Designing a Minibinder for an Anti-Sigma Factor Antagonist

How can a small protein cover a nonpolar patch while satisfying the charges beside it? The site on our target, an anti-sigma factor antagonist, poses this problem. Its mostly helical surface mixes glycine, alanine and larger hydrophobic residues with several arginines. Burying hydrocarbon is generally favorable, but stripping water from a charge is costly unless a partner replaces it.

Target sequence: MALTGDLDMASAENVRDVLYSALNDGTGDLVLNLSGLTFCDATGLGVIMGAHRRAARLGRRLVLQDVPRHLERVLVATRLNGVLEIESSVTEGDGSPQPALGLCEDTAGRYR

Starting binder, 73 residues: QSMKEYFKKERPKMIEYLKKQGYDINDLLKYAEYDKKTGELTIKERPPFLKDPDRLDEIYGSLKVQYNLYLNP

Here is the predicted structure of the unmutated complex.
């Protein structure tokens, strides 16, 4: 599934409802594509953290895919990158060192 | 960074948002401990006024983000 636009106080309730419905109705990992996410504040990250914990309670895993650079910086600064499952930390910059974030994803498939 | 500046502007709005839902940030923080070394905000005791584990995880996740950006630059 994908999130687009803003995840903030105004959208938090709706996004939470969508995520929880997807967690309740599905099986296996829930992959959340964030490439279209234009903005996310602390309230929005709280929604993601809540969904992460709810997934664990259901025996599932929330996996973040294509995290925008701005959000990635926040996740690192707030130490959420060690808590959240982040898939394919694909470097859009080319030569930057990109250590694995402790995820089980393959390092193949990088572009540029 | 402009991201920290933005989250700083969010903090008073987030406090008001929580207050409208019946949650005082100072009361929430009584039940948590912040560890500067790890950047963890640990719930020491579940607040009696916040029984929903989904809301608890969401609210304290938001506070952890704000603490790490504002108090542990």
């Amino acid at each position: 599934m994908a999130l687009t636009g803003d995840l903030d106080m105004a959208s938090a309730e709706n996004v939470r409802d969508v995520l929880y419905s997807a967690l309740n109705d599905g099986t296996g990992d829930l992959v959340l594509n964030l490439s279209g996410l234009t903005f996310c504040d602390a309230t929005g990250l709280g929604v993601i953290m809540g969904a992460h914990r709810r997934a664990a309670r259901l025996g599932r895993r929330l996996v973040l895919q294509d995290v925008p650079r701005h959000l990635e910086r926040v996740l690192v600064a707030t130490r959420l990158n060690g808590v959240l499952e982040i898939e394919s930390s694909v470097t859009e910059g080319d030569g930057s060192p990109q250590p694995a974030l402790g995820l089980c994803e393959d390092t193949a498939g990088r572009y540029r | 960074q402009s991201m920290k500046e933005y989250f700083k502007k969010e903090r008073p709005k987030m406090i008001e948002y929580l207050k409208k839902q019946g949650y005082d940030i100072n009361d929430l923080l009584k039940y948590a401990e912040y560890d500067k070394k790890t950047g963890e905000l640990t719930i020491k005791e579940r607040p009696p006024f916040l029984k929903d584990p989904d809301r608890l995880d969401e609210i304290y996740g938001s506070l952890k983000v704000q603490y790490n950006l504002y108090l542990n630059p």

All structures and effects here are computed rather than measured, by comparing predicted interfaces. Every substitution is in the binder, and each step is judged against the parent sequence, the best design up to that point.

Step 1. What does K37Y+S62Q do? K37, in a loop, grazes target R79, and S62, in helix 4, hydrogen-bonds to the backbone of target A42. Result: Predicted affinity decreases, so the starting design remains the parent. Y37 still only brushes target R79. Q62 rests against target T43 without the backbone bond, and binder E10 loses contacts with target D41 and A42. Glutamine may be too long to replace serine here, though its effect is not isolated.

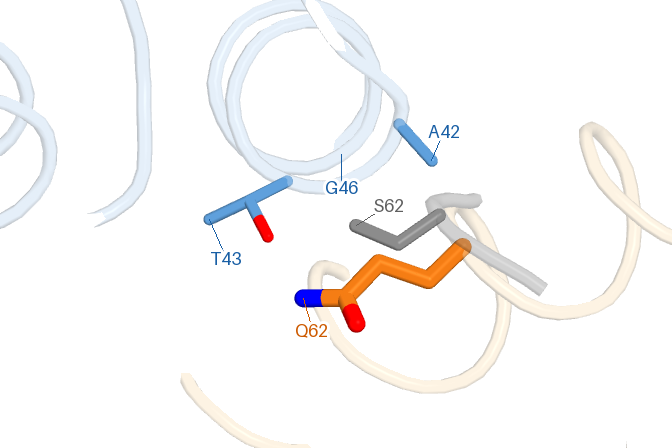
S62Q near target A42, T43 and G46, with the old side chain gray, the new one orange and target residues blue. The close-ups each come from a single predicted structure, whose polar contacts are dashed; the text counts only contacts that most of the models share.

Step 2. How does the interface respond to Y6W+V65F? Y6, in helix 1, lies against target F39, while V65, in helix 4, meets target A42, L45 and T78. Result: Predicted affinity decreases sharply, and the pair is dropped. No reliable binding mode emerges. Both side chains grow, and crowding at the already enclosed position 65 is one plausible cause.

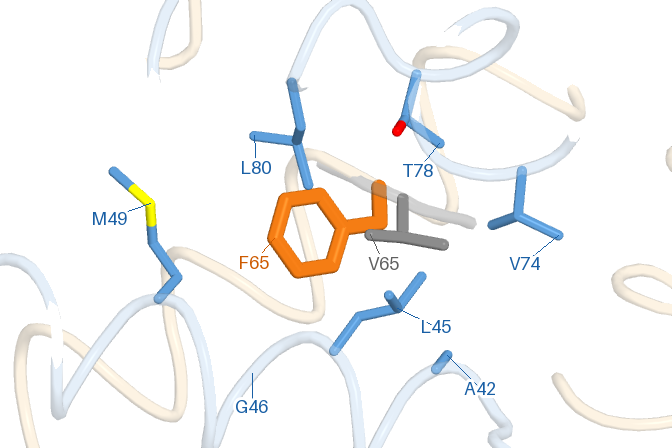
V65F among target A42, L45, M49, T78 and L80.

Step 3. What follows from E58I? In helix 4, E58 forms a salt bridge with target R16 and lies over target G46 and V47. Result: There is a large decrease in predicted affinity, and E58 stays. The model cannot place the variant with confidence. Isoleucine offers hydrocarbon but cannot pair with arginine, and its branched shape may fit poorly against the target helix.

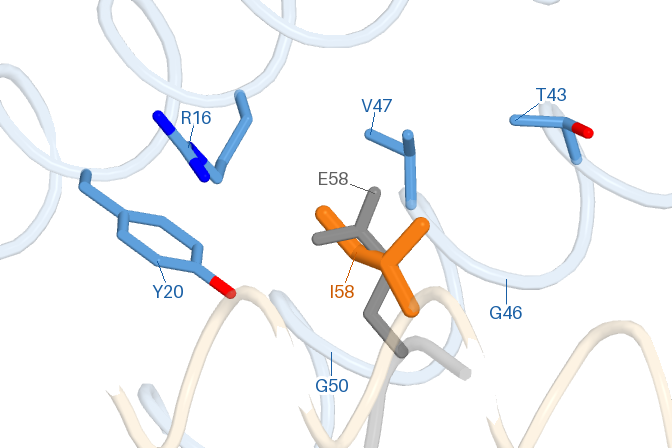
E58I beside target R16, G46 and V47.

Step 4. What about K13Q, in helix 2, where the lysine leans on target M9? Result: Predicted affinity increases, and this variant becomes the parent sequence. Q13 keeps that contact as the binder shifts. Binder M14, Y17 and R55 gain contacts with target M9, T43 and R16, respectively, while helix 1 loses some with target D41, H70 and V74. Removing a positive charge may let helix 2 settle more closely against the nonpolar methionine.

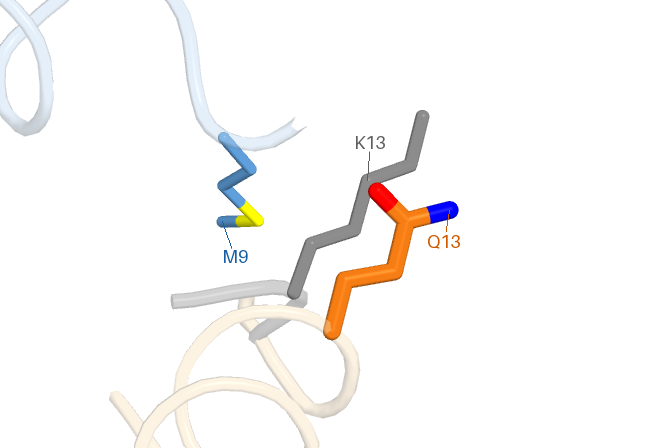
K13Q next to target M9.

Step 5. Where does M14S+E58K lead? M14, in helix 2, now touches target M9, and E58 still pairs with target R16. Result: The parent is retained, as predicted affinity decreases steeply. The docking is too uncertain to read contacts from. Lysine would put a positive charge beside the arginine, and serine offers less nonpolar surface, so either could contribute.

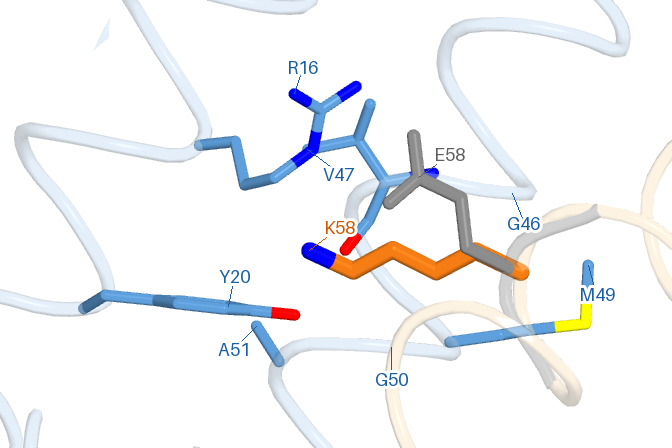
E58K laid onto the parent's pose, near target R16, G46 and V47.

Step 6. And M14R+E58R, at the same positions facing target M9 and R16? Result: Again predicted affinity decreases greatly, leaving the parent in place. No dependable complex is modelled. Repulsion from target R16 is a reasonable inference, although position 14 also changes in both charge reversals.

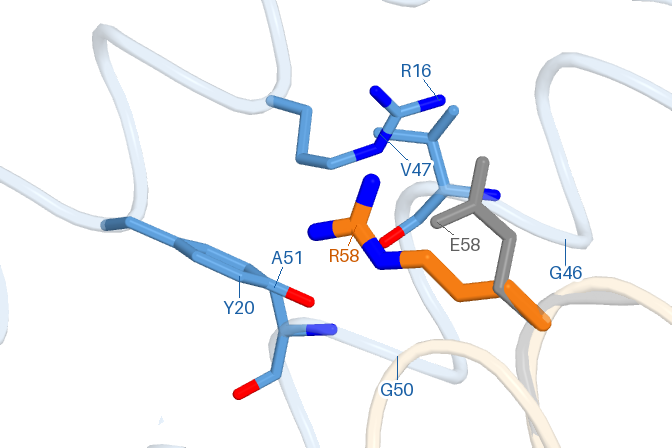
E58R superimposed on the parent's pose, with target R16, Y20, G46 and V47.

Step 7. What happens with E10Q+V65A? In this parent, E10 of helix 1 has no persistent target contact, and V65 sits against target A42 and T78. Result: Predicted affinity decreases, and neither substitution is kept. The binder moves, with Q10 skimming target M9 and A65 meeting target L45 and T78. Binder K64 and N68 gain contacts, but M14 leaves target M9 and D57 trades its salt bridge with target R53 for one with R57. Alanine may underfill the space that valine occupies.

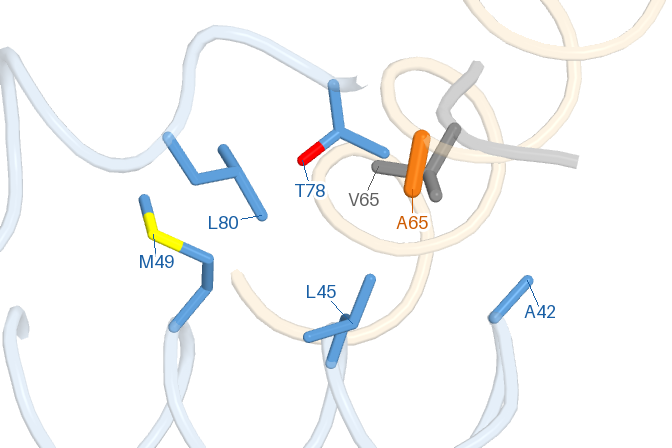
V65A surrounded by target A42, L45, M49, T78 and L80.

Step 8. How does E16K+I25L fare? These residues, in helices 2 and 3, make no lasting contact with the target. Result: A decrease in predicted affinity rules the pair out. Neither replacement engages the target, yet the pose changes. Helix 1 gains contacts, while binder M14, Y17 and R55 lose those acquired in step 4. The effect appears indirect, and the contacts do not reveal its origin.

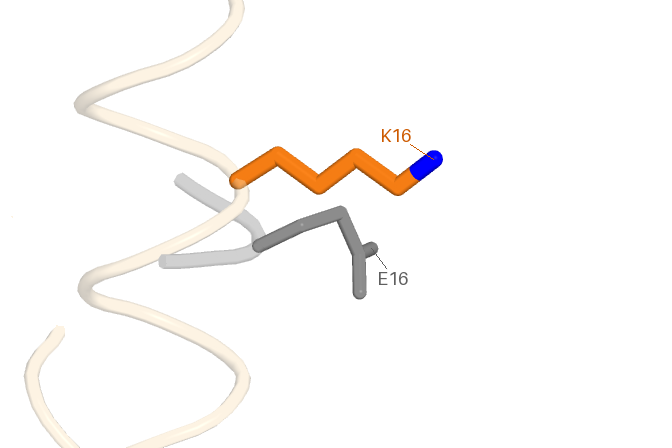
E16K, with no target residue close enough to draw.

Step 9. What should we expect of R11N+Q66D? R11 lies in a loop without a regular target partner, and Q66, in helix 4, touches target A42. Result: Predicted affinity increases, and both substitutions join K13Q in the parent sequence. N11 has no steady partner either, and D66 still touches target A42, so contacts do not explain the gain. Both changes make the binder more negative, which may suit an arginine-rich site.

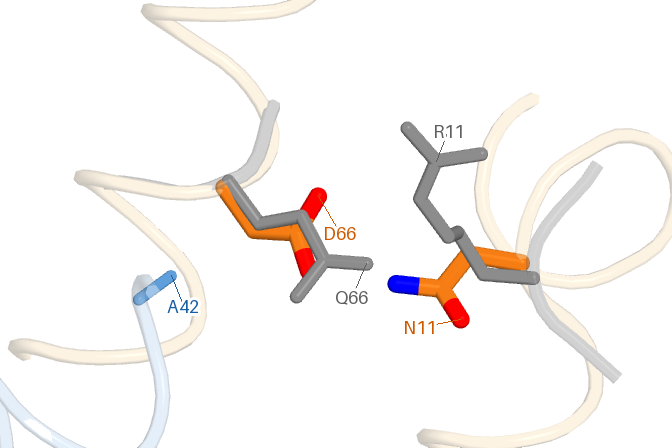
Q66D and R11N, shown with target A42.

Step 10. What is the effect of Y60Q+L69T, both in helix 4? Y60 has no consistent target contact, whereas L69 covers target V74 and T78. Result: Predicted affinity decreases markedly, and the parent stands. The binder's placement becomes uncertain. The smaller, polar threonine may cover that patch poorly, and losing tyrosine could disturb the binder's own packing.

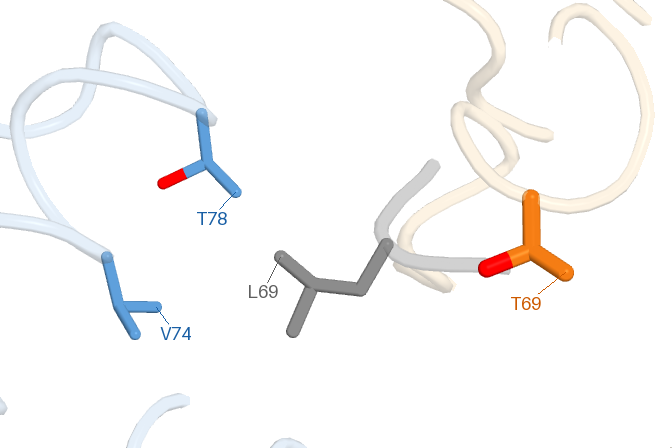
L69T overlaid on the parent's pose, beside target V74 and T78.

Step 11. What comes of E40L+L41Y, in strand 2, where neither residue steadily touches the target? Result: The variant is discarded after a large decrease in predicted affinity. It yields no trustworthy pose. With no direct contact to lose, a disturbance of the binder's fold is possible but unproven.

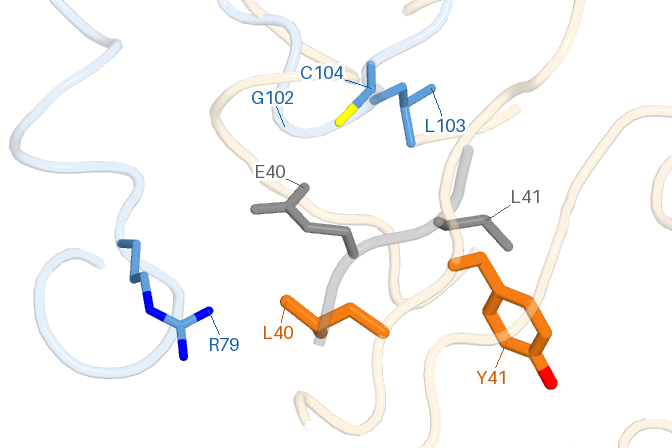
E40L and L41Y placed on the parent's pose, with target R79, G102, L103 and C104.

Step 12. What does E58Q+K64R bring? E58 holds its salt bridge to target R16, while K64, also in helix 4, has no stable partner in this parent. Result: Predicted affinity decreases, so the parent is unchanged. In a shifted pose, Q58 still covers target G46 and V47 and hydrogen-bonds to target E13 and R16. R64 only grazes the region around target T78, which binder V65 no longer contacts. Despite new polar contacts elsewhere, a neutral amide seems an incomplete substitute for the carboxylate.

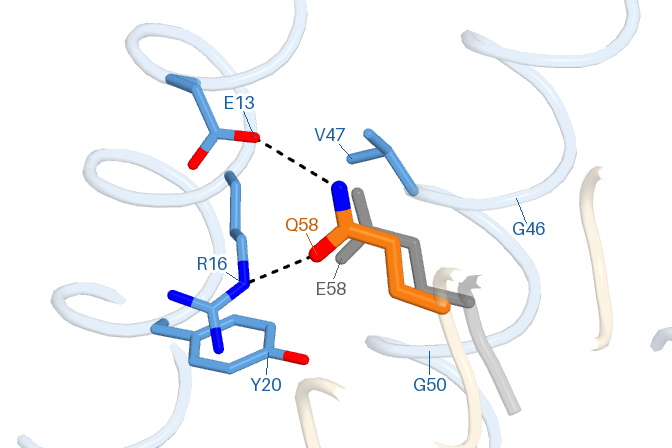
E58Q near target E13, R16, G46 and V47.

Step 13. How about E58N+G61N? Besides the partner of target R16, this changes G61, a helix 4 residue in faint contact with target M49. Result: Predicted affinity decreases drastically, and both are set aside. No convincing arrangement is found. N58 lacks both the charge and the reach of glutamate, while N61 may bring an unsatisfied amide against nonpolar surface.

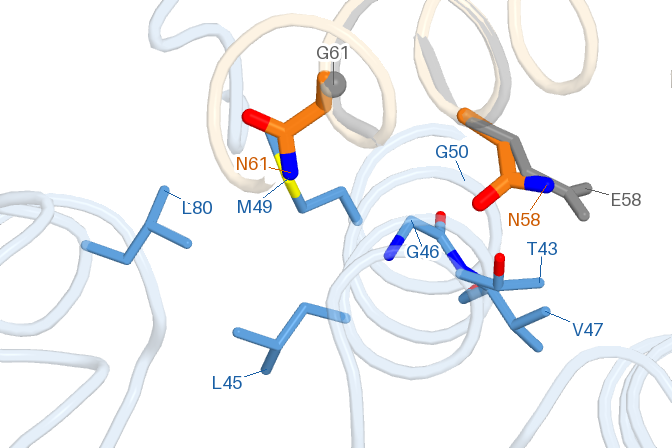
E58N and G61N laid onto the parent's pose, near target G46, V47, M49 and L80.

Step 14. What does R55H+V65I change? R55, in helix 4, lies against target R16 despite their like charges, and V65 contacts target A42 and T78. Result: We keep the parent, because predicted affinity decreases. H55 still meets target R16, and I65 touches target A42, L45 and L80 but not T78. The binder shifts, and its Y17 and Q21 gain hydrogen bonds to target R16. Relieving repulsion is apparently not enough, perhaps because the larger isoleucine displaces helix 4.

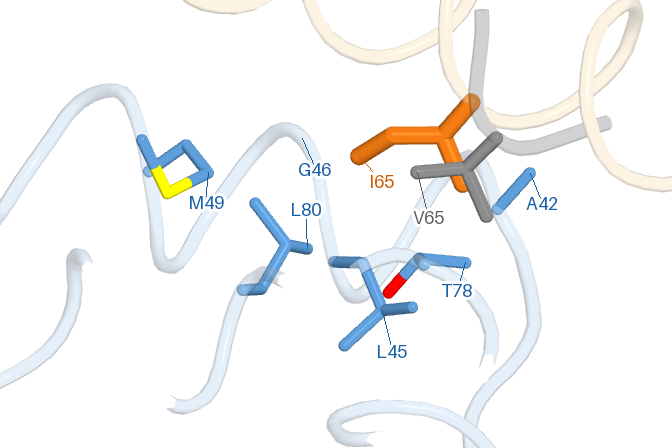
V65I among target A42, L45, T78 and L80.

Step 15. What results from D54L+Y60M? D54, in helix 4, forms salt bridges with target R54 and R57, hydrogen-bonds to the backbone of target R54 and touches target Y20. Y60 has no steady target partner. Result: Predicted affinity decreases substantially, and the pair is not adopted. L54 rests against both arginines but cannot balance their charge, and M60 stays out of steady contact. Binder D57 picks up target R57, while binder V65 loses target T78. The missing carboxylate is the likeliest cause, though position 60 may contribute.

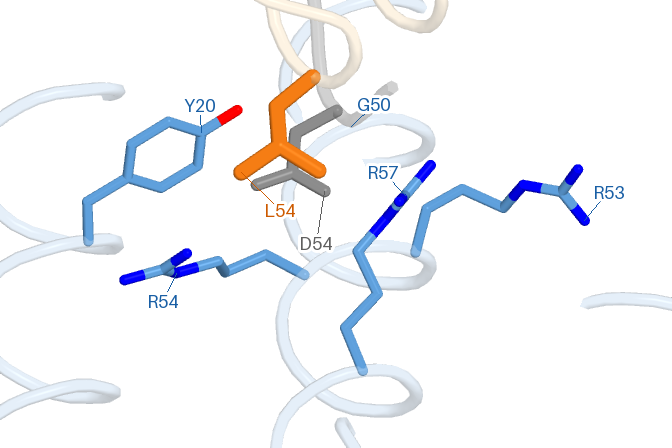
D54L facing target Y20, R53, R54 and R57.

Step 16. What happens with Y17Q alone? This helix 2 tyrosine spans target M9 and T43. Result: Tyrosine stays, since the decrease in predicted affinity is large. Q17 retains target M9 but loses T43. Binder V65 also parts from target T78, and a new salt bridge between binder D57 and target R57 does not compensate. The broad aromatic ring probably helps seat the whole binder.

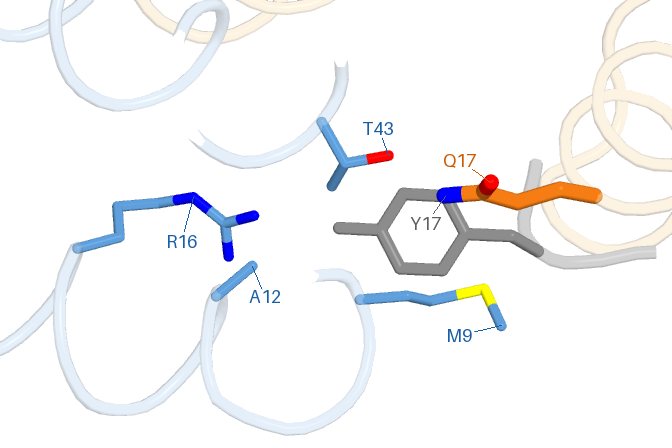
Y17Q with target M9, A12, R16 and T43.

Step 17. How does R55K+S62D behave? R55 adjoins target R16, and S62 hydrogen-bonds to the backbone of target A42. Result: Predicted affinity decreases severely, and the parent carries on. The complex cannot be modelled reliably. Lysine preserves the charge at 55, so suspicion falls on aspartate, which normally cannot donate a hydrogen bond and would be costly to bury.

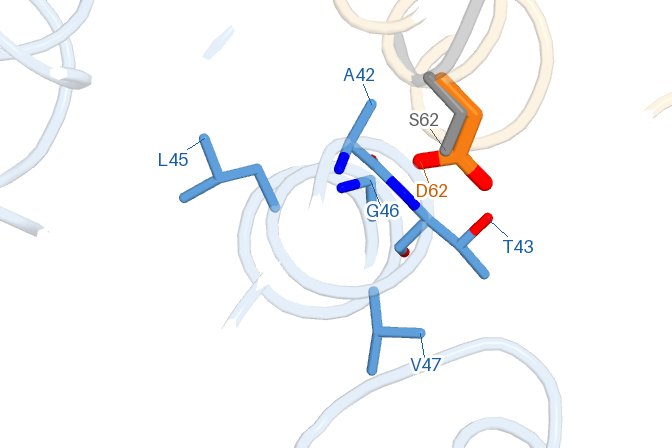
S62D superimposed on the parent's pose, near target A42, T43 and G46.

Step 18. What does G61T+K64R do? G61 just reaches target M49, and K64 lacks a steady partner. Result: Predicted affinity increases, and both substitutions are carried forward. T61 nestles against target G46, M49 and L80, and R64 hydrogen-bonds to the backbone of target T78. Threonine plausibly fills space that glycine leaves empty. K64R also appears in step 12, but never alone, so the credit cannot be divided.

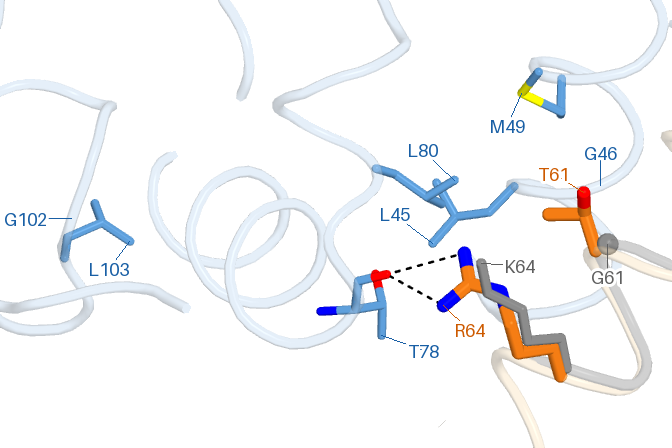
G61T and K64R with target G46, M49, T78 and L80.

The best design is that of step 18, carrying R11N+K13Q+G61T+K64R+Q66D. Its predicted affinity is far above that of the start, and its interface is modelled with confidence.

Final binder: QSMKEYFKKENPQMIEYLKKQGYDINDLLKYAEYDKKTGELTIKERPPFLKDPDRLDEIYTSLRVDYNLYLNP

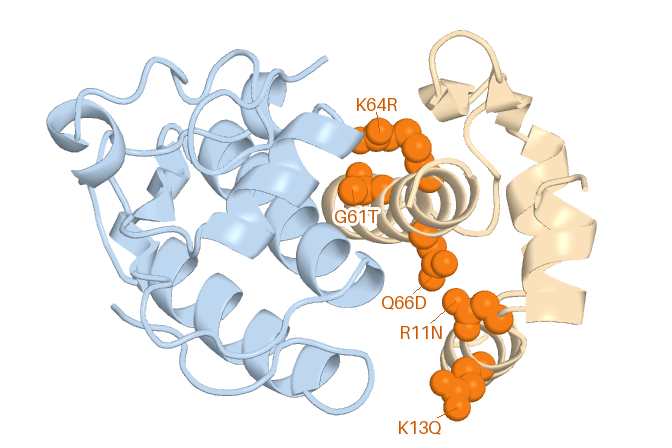
The whole final complex, with the target pale blue, the binder pale orange and side chains that differ from the start as orange spheres.

What, then, does this target want? The predictions favor an interface carried by helix 4, with acidic side chains facing the arginines: binder D54 at target R54 and R57, binder D57 at target R53, and binder E58 at target R16. Further along, they favor compact residues, with binder T61 over target G46, M49 and L80, a small hydrogen-bond donor at 62 for the backbone of target A42, and valine at 65. Binder R64 bonds to the backbone of target T78, and binder L69 covers target V74 and T78. From helix 2, the target's M9 is best met by neutral Q13, nonpolar M14 and aromatic Y17, which also reaches target T43.

Single substitutions directly support Q13, Y17 and E58, while the other preferences rest on paired changes or modelled contacts. The predictions argue against removing the acids at 54 and 58, placing a positive charge at 58, enlarging 62, resizing 65, or replacing 17 and 69 with smaller polar residues. They also advise care at positions that never steadily touch the target.